The binder covered a surface of the antitoxin SocA-like Panacea domain-containing protein from Alphaproteobacteria that was formed by short stretches of helix and the loops around them, with aromatic side chains lying among charged ones. The binder, a miniprotein of 63 residues, met this surface mainly through its first and third helices. Structures and outcomes alike were computed rather than measured, the effect of each edit being inferred from a prediction of the complex.

The target sequence was: MTPRQELVLAALSAGQSNSELSPVQAQKLFFLIDKNVALALGGQQFNFEPYDYGPFDSAVYSDLDWLSVPQEGSVEIVRSGRYRTYRLTQRGLQLGQQRLDQLDPETRSYFGRAKDWVKSLSFQDLVRSIYQAYPETRANSIFRG

The starting binder sequence was: MENVENFSEDDLFQALATYLQEMKYKGPTEETRERAERAMRILEERGYLSKEEKKELDRLLKQ

Predicted complex (target, then binder):
Amino acid sequence: MTPRQELVLAALSAGQSNSELSPVQAQKLFFLIDKNVALALGGQQFNFEPYDYGPFDSAVYSDLDWLSVPQEGSVEIVRSGRYRTYRLTQRGLQLGQQRLDQLDPETRSYFGRAKDWVKSLSFQDLVRSIYQAYPETRANSIFRG
Amino acid sequence: MENVENFSEDDLFQALATYLQEMKYKGPTEETRERAERAMRILEERGYLSKEEKKELDRLLKQ
């Protein structure tokens, strides 16, 4: 497990909400972490680029996929007959909370607030909010809302 | 069993965005393209796509 993958578990374990994220919620969560607390983490973790519905880095998906392999057993991919979602296993929750406890209080609080925030919005409101706060991410958008 | 036709407008857009990202992440497959086209068709039939959005989606799905 890489240091970045430990931070992925930490972010999913944070806040008051459950650990289940849609793929778009995961992308926006890690985009926000990179934009707001990268210095506290030793630098930017991902390389987001503007895509059809905002910032995207496929490395977010490759980390979550790697964490979901049986030998890692930290992430479960849930397939509900819509799009997939990611959630922490009990092991993933324990590892994520251990890593979260190592963050300084302000960074840990941000992880919780950002994660709860991305889960609180509809897809369209999440995309709108990201474009409002980070207009450069709209450069390749097809979303008109 | 997956039934895209029962999804809300917001869920259909999220599904469509997810399929487009999968095509970028793992490359296009016939299954992923068909799922994206189905979601787009439902959104269009329900009046949730502008002409501009449909044109861009058509372009992206043919890549």
């Amino acid at each position: 497990m890489t240091p970045r993958q430990e931070l992925v578990l930490a972010a999913l374990s944070a806040g008051q909400s459950n650990s289940e994220l849609s793929p778009v919620q995961a992308q926006k969560l890690f985009f926000l972490i990179d934009k707001n607390v990268a210095l506290a983490l030793g630098g930017q973790q991902f390389n987001f680029e503007p895509y059809d519905y905002g910032p995207f880095d496929s490395a977010v998906y490759s980390d979550l996929d790697w964490l979901s392999v049986p030998q890692e057993g930290s992430v479960e991919i849930v397939r509900s007959g819509r799009y997939r979602t990611y959630r922490l296993t009990q092991r993933g929750l324990q590892l994520g909370q251990q890593r979260l406890d190592q963050l300084d209080p302000e960074t840990r609080s941000y992880f919780g607030r950002a994660k709860d925030w991305v889960k609180s919005l509809s897809f369209q409101d999440l995309v709108r909010s990201i474009y409002q706060a980070y207009p450069e991410t709209r450069a390749n958008s097809i979303f008109r809302g | 069993m997956e039934n895209v036709e029962n999804f809300s407008e917001d869920d259909l857009f999220q599904a469509l965005a997810t399929y487009l990202q999968e095509m970028k992440y793992k490359g296009p497959t016939e299954e992923t393209r068909e799922r994206a086209e189905r979601a787009m068709r439902i959104l269009e039939e329900r009046g949730y796509l502008s002409k501009e959005e449909k044109k861009e989606l058509d372009r992206l799905l043919k890549q």

Each mutant was made from, and compared with, the best design up to that point, here called the parent sequence.

The edit Q14L replaced a glutamine in the binder's first helix that hydrogen-bonded to target Ser22 and Tyr83 and lay against Tyr83 and Phe123. With this modification, predicted affinity fell sharply. The mutant could not be placed on the target with confidence, so no contacts were available to explain the loss.

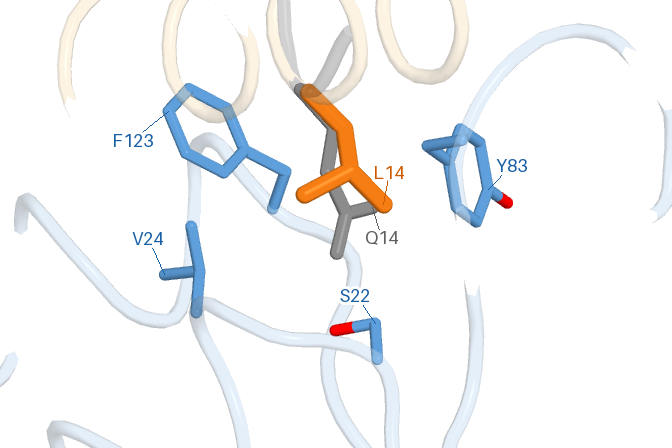
Q14L near target Ser22, Val24, Tyr83 and Phe123, with the old side chain in gray, the new in orange and target residues in blue. Dashes in these pictures mark polar contacts in a single prediction; some don't hold up in repeat predictions, and the text doesn't count them.

L57F enlarged a leucine in the third helix that rested on target Ile142. Here the edit lowered predicted binding greatly, and no reliable complex emerged. A rigid ring may have been too bulky for the space beside Ile142.

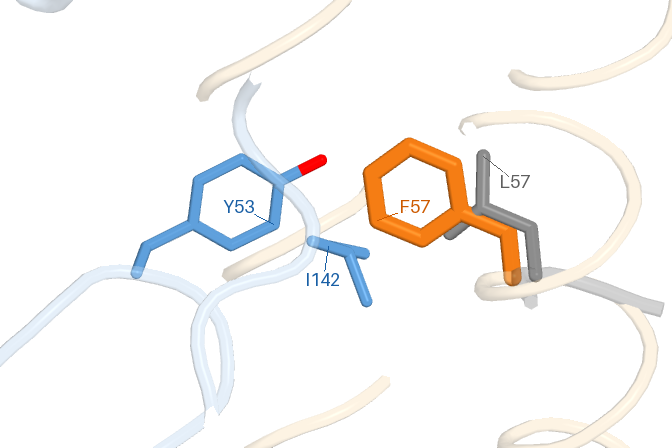
L57F, laid onto the earlier design's pose, with target Tyr53 and Ile142.

F7W exchanged a loop phenylalanine that lay against target Arg82. With tryptophan in place, predicted binding rose, and the mutant became the parent sequence. The contact partner was unchanged, but the broader, more electron-rich indole plausibly offered arginine a better face to lie on.

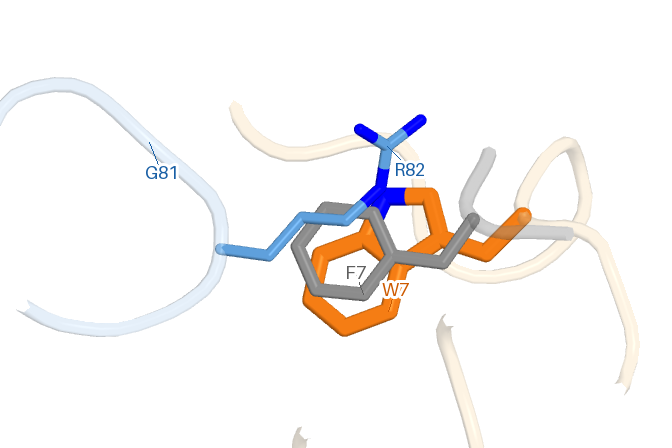
F7W beside target Gly81 and Arg82.

A17H introduced a ring where a first-helix alanine nestled against target Tyr53 and Phe123. The assessment of this mutant indicated a steep drop in predicted affinity. Its position on the target was uncertain, suggesting that these aromatic residues left little room beyond a methyl group.

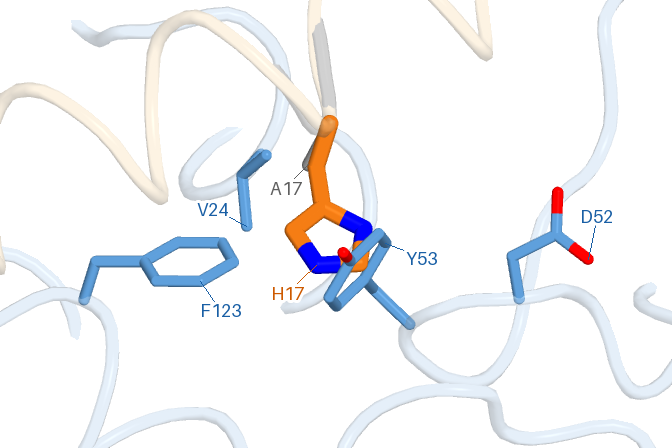
A17H, superimposed on the earlier pose, with target Val24, Asp52, Tyr53 and Phe123.

D10E lengthened a first-helix aspartate that touched target Ser122 and Phe123 and hydrogen-bonded to the Phe123 backbone and to both the backbone and side chain of Gln124. Predicted binding deteriorated relative to the parent sequence. Glutamate kept the Ser122 and Phe123 contacts but lost the bonds to Gln124, and binder Gln14 lost its bond to target Tyr83. The extra methylene may have shifted the helix out of its favored position.

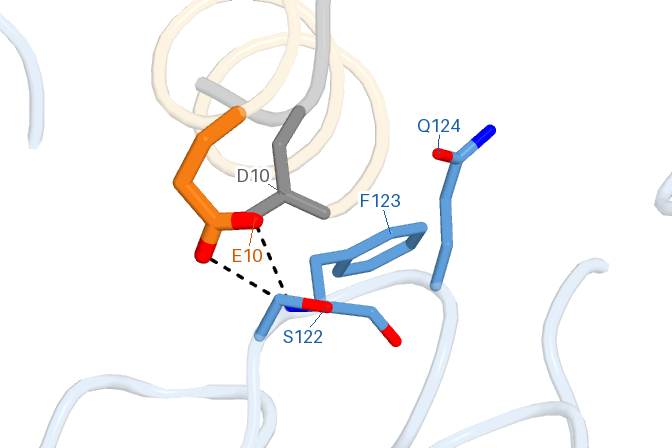
D10E with target Ser122, Phe123 and Gln124.

E22P replaced a first-helix glutamate that formed a salt bridge with target Arg84. The variant showed far poorer predicted binding and had no dependable binding mode. Proline removed the charge and, lacking a backbone amide hydrogen, probably also distorted the helix.

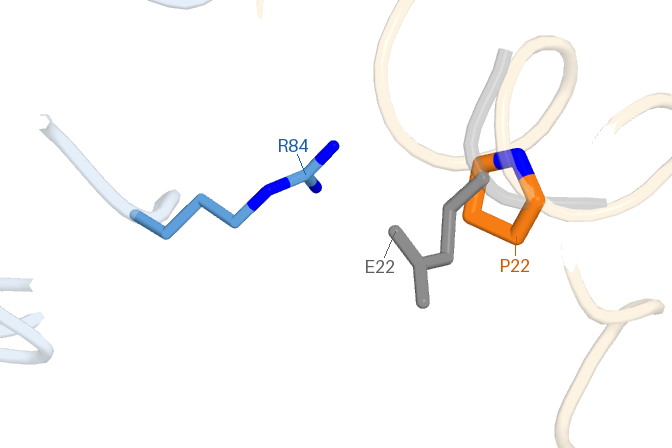
E22P beside target Arg84.

E53D shortened a third-helix glutamate that lay along target Ile142 and Arg144 and hydrogen-bonded to the Arg144 backbone. Through this change, the binder's computed affinity fell. Aspartate formed a salt bridge with Arg144 but gave up the original contacts, so reach apparently mattered more than charge pairing.

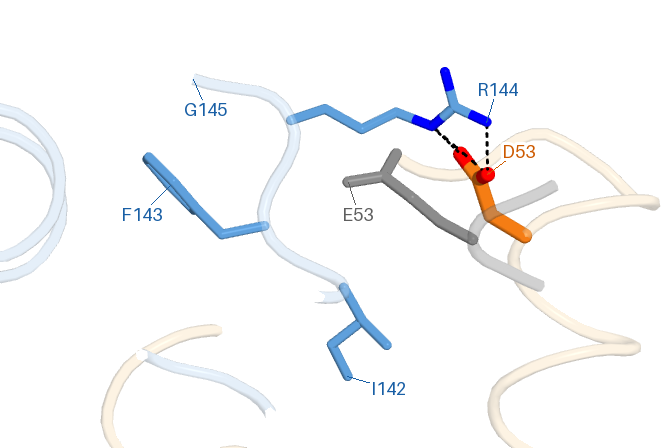
E53D with target Ile142, Phe143, Arg144 and Gly145.

Q14F returned to the glutamine that bonded to target Ser22 and Tyr83 and touched Phe123. Here the edit kept predicted binding about steady, and the parent sequence was retained. The ring spread across target Ser22, Val24, Gln25, Tyr83 and Phe123, while binder Asp11 gained a hydrogen bond to Tyr83. These gains may have been offset by the loss of the glutamine's bonds and of binder Asp10's hold on target Gln124.

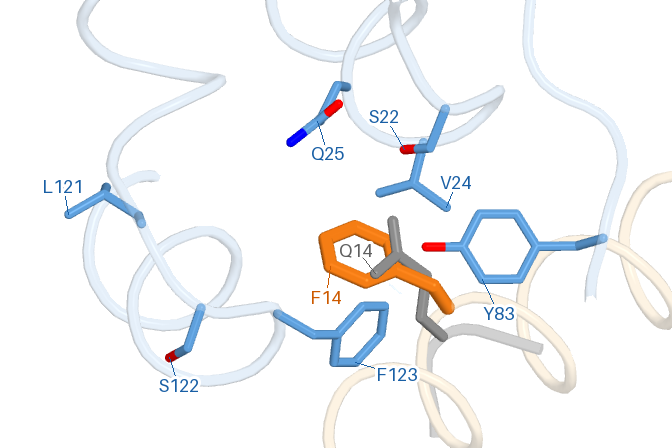
Q14F among target Ser22, Val24, Gln25, Tyr83, Leu121, Ser122 and Phe123.

Q14I put a β-branched side chain in place of the same glutamine, amid target Ser22, Tyr83 and Phe123. With isoleucine present, predicted binding rose, and the edit joined F7W in the parent sequence. Isoleucine fitted against the same residues, binder Asp11 bonded to and rested on Tyr83, and binder Leu20 reached target Asp52, although Asp10 again released Gln124. Since leucine had fared so poorly, albeit before F7W, shape seemed to matter more than hydrophobicity alone.

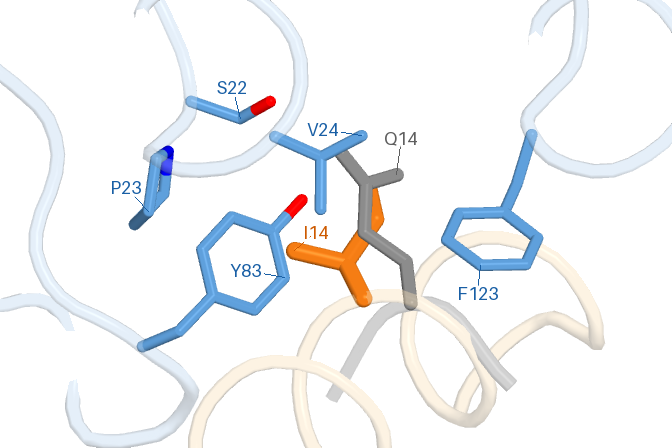
Q14I with target Ser22, Pro23, Val24, Tyr83 and Phe123.

A17E placed a charge on the alanine adjoining target Tyr53 and Phe123. Evaluation showed a large decline in expected affinity, with no trustworthy placement. As with histidine, a larger polar group probably did not fit this close, nonpolar contact.

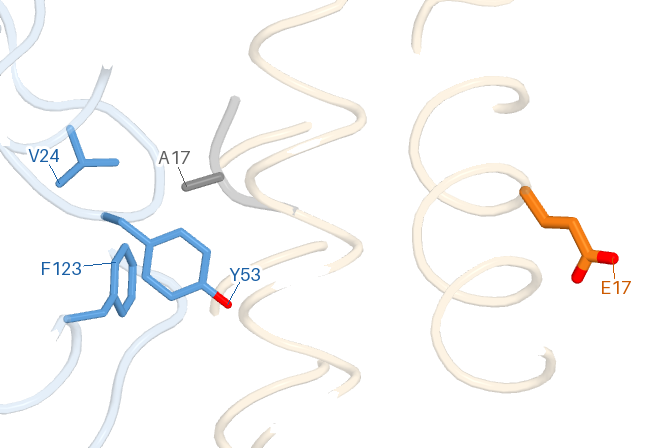
A17E, laid onto the earlier pose, with target Val24, Tyr53 and Phe123.

L16S altered a first-helix leucine that only grazed target Tyr53. Against the parent sequence, predicted binding deteriorated severely, and the complex was no longer confidently modelled. So slight a contact did not explain this; the leucine may instead have supported the binder's own fold.

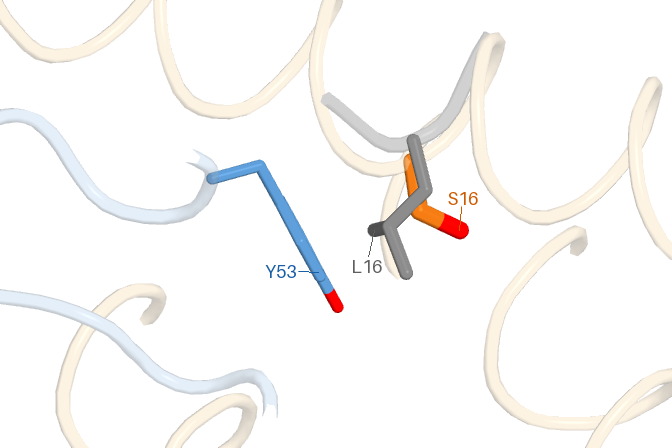
L16S, superimposed on the earlier pose, beside target Tyr53.

F13R replaced a first-helix phenylalanine that sat against target Phe123 and Gln124. The variant showed much weaker predicted binding and lacked a well-defined position. A flexible, charged chain was presumably a poor substitute for a ring meeting another ring.

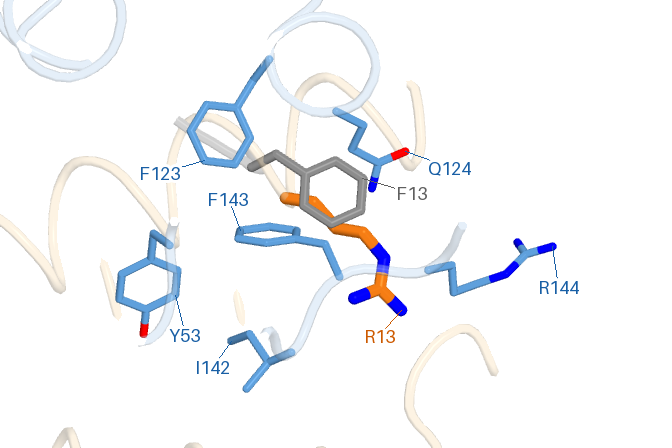
F13R with target Tyr53, Phe123, Gln124, Ile142, Phe143 and Arg144.

E52W changed a third-helix glutamate that, in the parent sequence, formed a salt bridge with target Arg144. The binder's modelled affinity fell with this substitution. Tryptophan lay on target Ile142 and Arg144, but binder Glu53 lost touch with Ile142. The new packing apparently did not repay the lost charge pair and the disturbance to its neighbor.

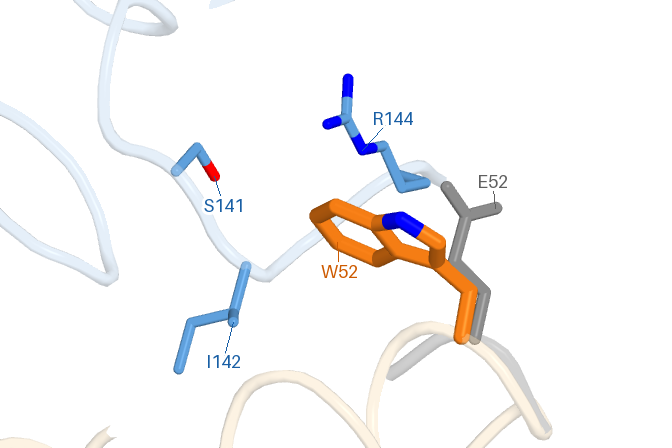
E52W with target Ser141, Ile142 and Arg144.

Q21I replaced a first-helix glutamine that touched target Tyr51, Phe56 and Tyr61 and hydrogen-bonded to Tyr61. Here the edit lowered predicted binding drastically, leaving no credible arrangement of the two proteins. Isoleucine could not make that bond, and its branched shape may have fitted poorly among the rings.

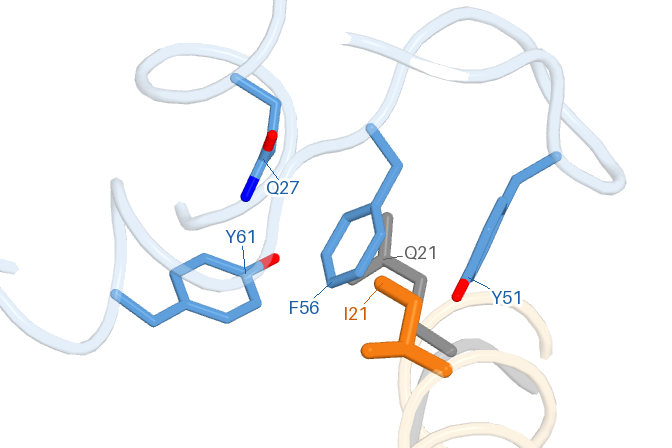
Q21I, laid onto the earlier pose, with target Gln27, Tyr51, Phe56 and Tyr61.

E22Y substituted an aromatic residue for the glutamate paired with target Arg84. With tyrosine in place, predicted binding fell. The new residue lay against target Tyr61 and Arg84 and hydrogen-bonded to Arg84 and Tyr86, while binder Tyr25 gained contacts with target Ser62 and Asp65. That this was insufficient suggested, consistent with E22P, that the negative charge was valuable.

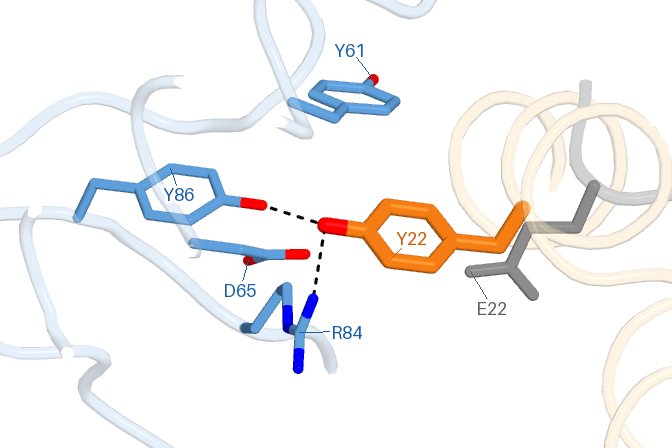
E22Y with target Tyr61, Asp65, Arg84 and Tyr86.

E56K reversed the charge of a third-helix glutamate that only brushed target Ile142 and Arg144. The comparison indicated reduced predicted affinity. Lysine touched Ile142 and bonded to the backbone of target Ser141, but it brought positive charge close to Arg144, with which binder Glu53 lost contact. Repulsion was the likely cause.

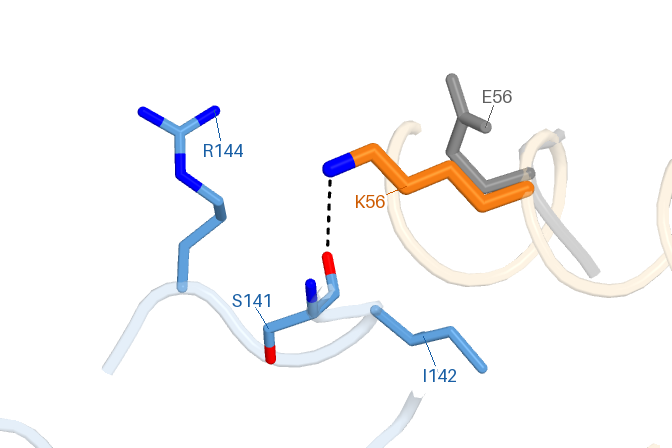
E56K with target Ser141, Ile142 and Arg144.

L60R introduced a positive charge in place of a third-helix leucine that leaned on target Ile142. Predicted binding improved over the parent sequence, and the edit was kept. Arginine preserved the Ile142 contact while adding a salt bridge to target Asp52 and a hydrogen bond to the backbone of target Asn140. Its aliphatic stem seemed to do the leucine's work while its tip reached new polar partners.

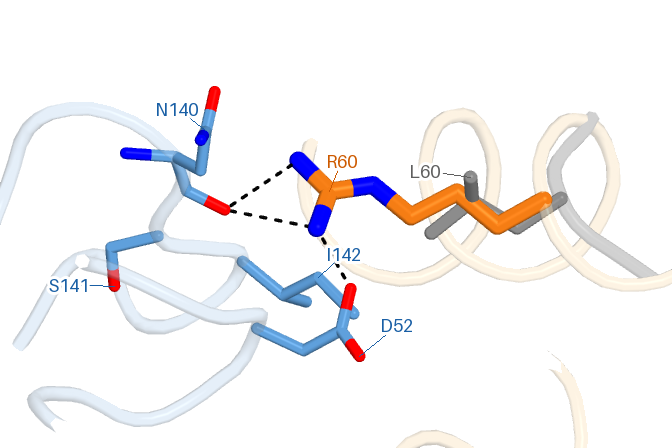
L60R with target Asp52, Asn140, Ser141 and Ile142.

The best design overall thus combined F7W, Q14I and L60R. Its interface was modelled with confidence, and it was predicted to bind far better than the starting design.

Its sequence was: MENVENWSEDDLFIALATYLQEMKYKGPTEETRERAERAMRILEERGYLSKEEKKELDRRLKQ

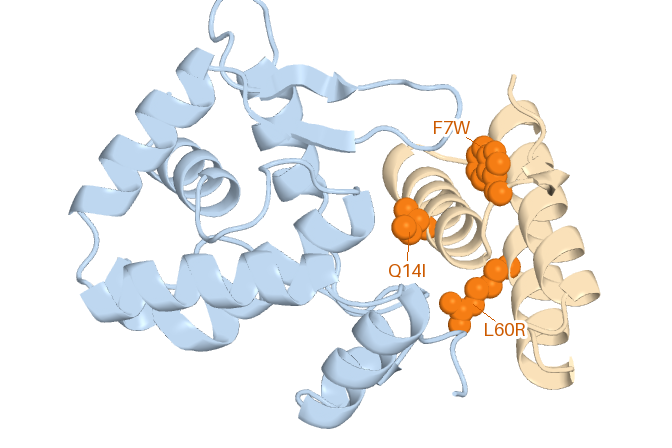
The whole final complex, with the target in pale blue, the binder in pale orange and side chains that differ from the start as orange spheres.

Taken together, the predictions favored a closely fitted first helix against the target's aromatic residues. Binder positions 13, 14 and 17 gathered around target Phe123 and were best served by phenylalanine, isoleucine and alanine, respectively, while Gln21 supplied a hydrogen bond to target Tyr61. Around this center, the predictions favored tryptophan at binder position 7 against target Arg82, a short acid at 10 by the Phe123 backbone, and glutamate at 22 opposite Arg84. In the third helix, they favored glutamates at 52, 53 and 56 near target Arg144, leucine at 57 on Ile142, and arginine at 60 reaching to Asp52. They argued against larger polar groups at 17, a ring at 57, charge at 13, leucine at 14, serine in place of Leu16, proline within the first helix and positive charge beside target Arg144. New contacts were often insufficient when they came at the expense of an existing charge pair or hydrogen bond.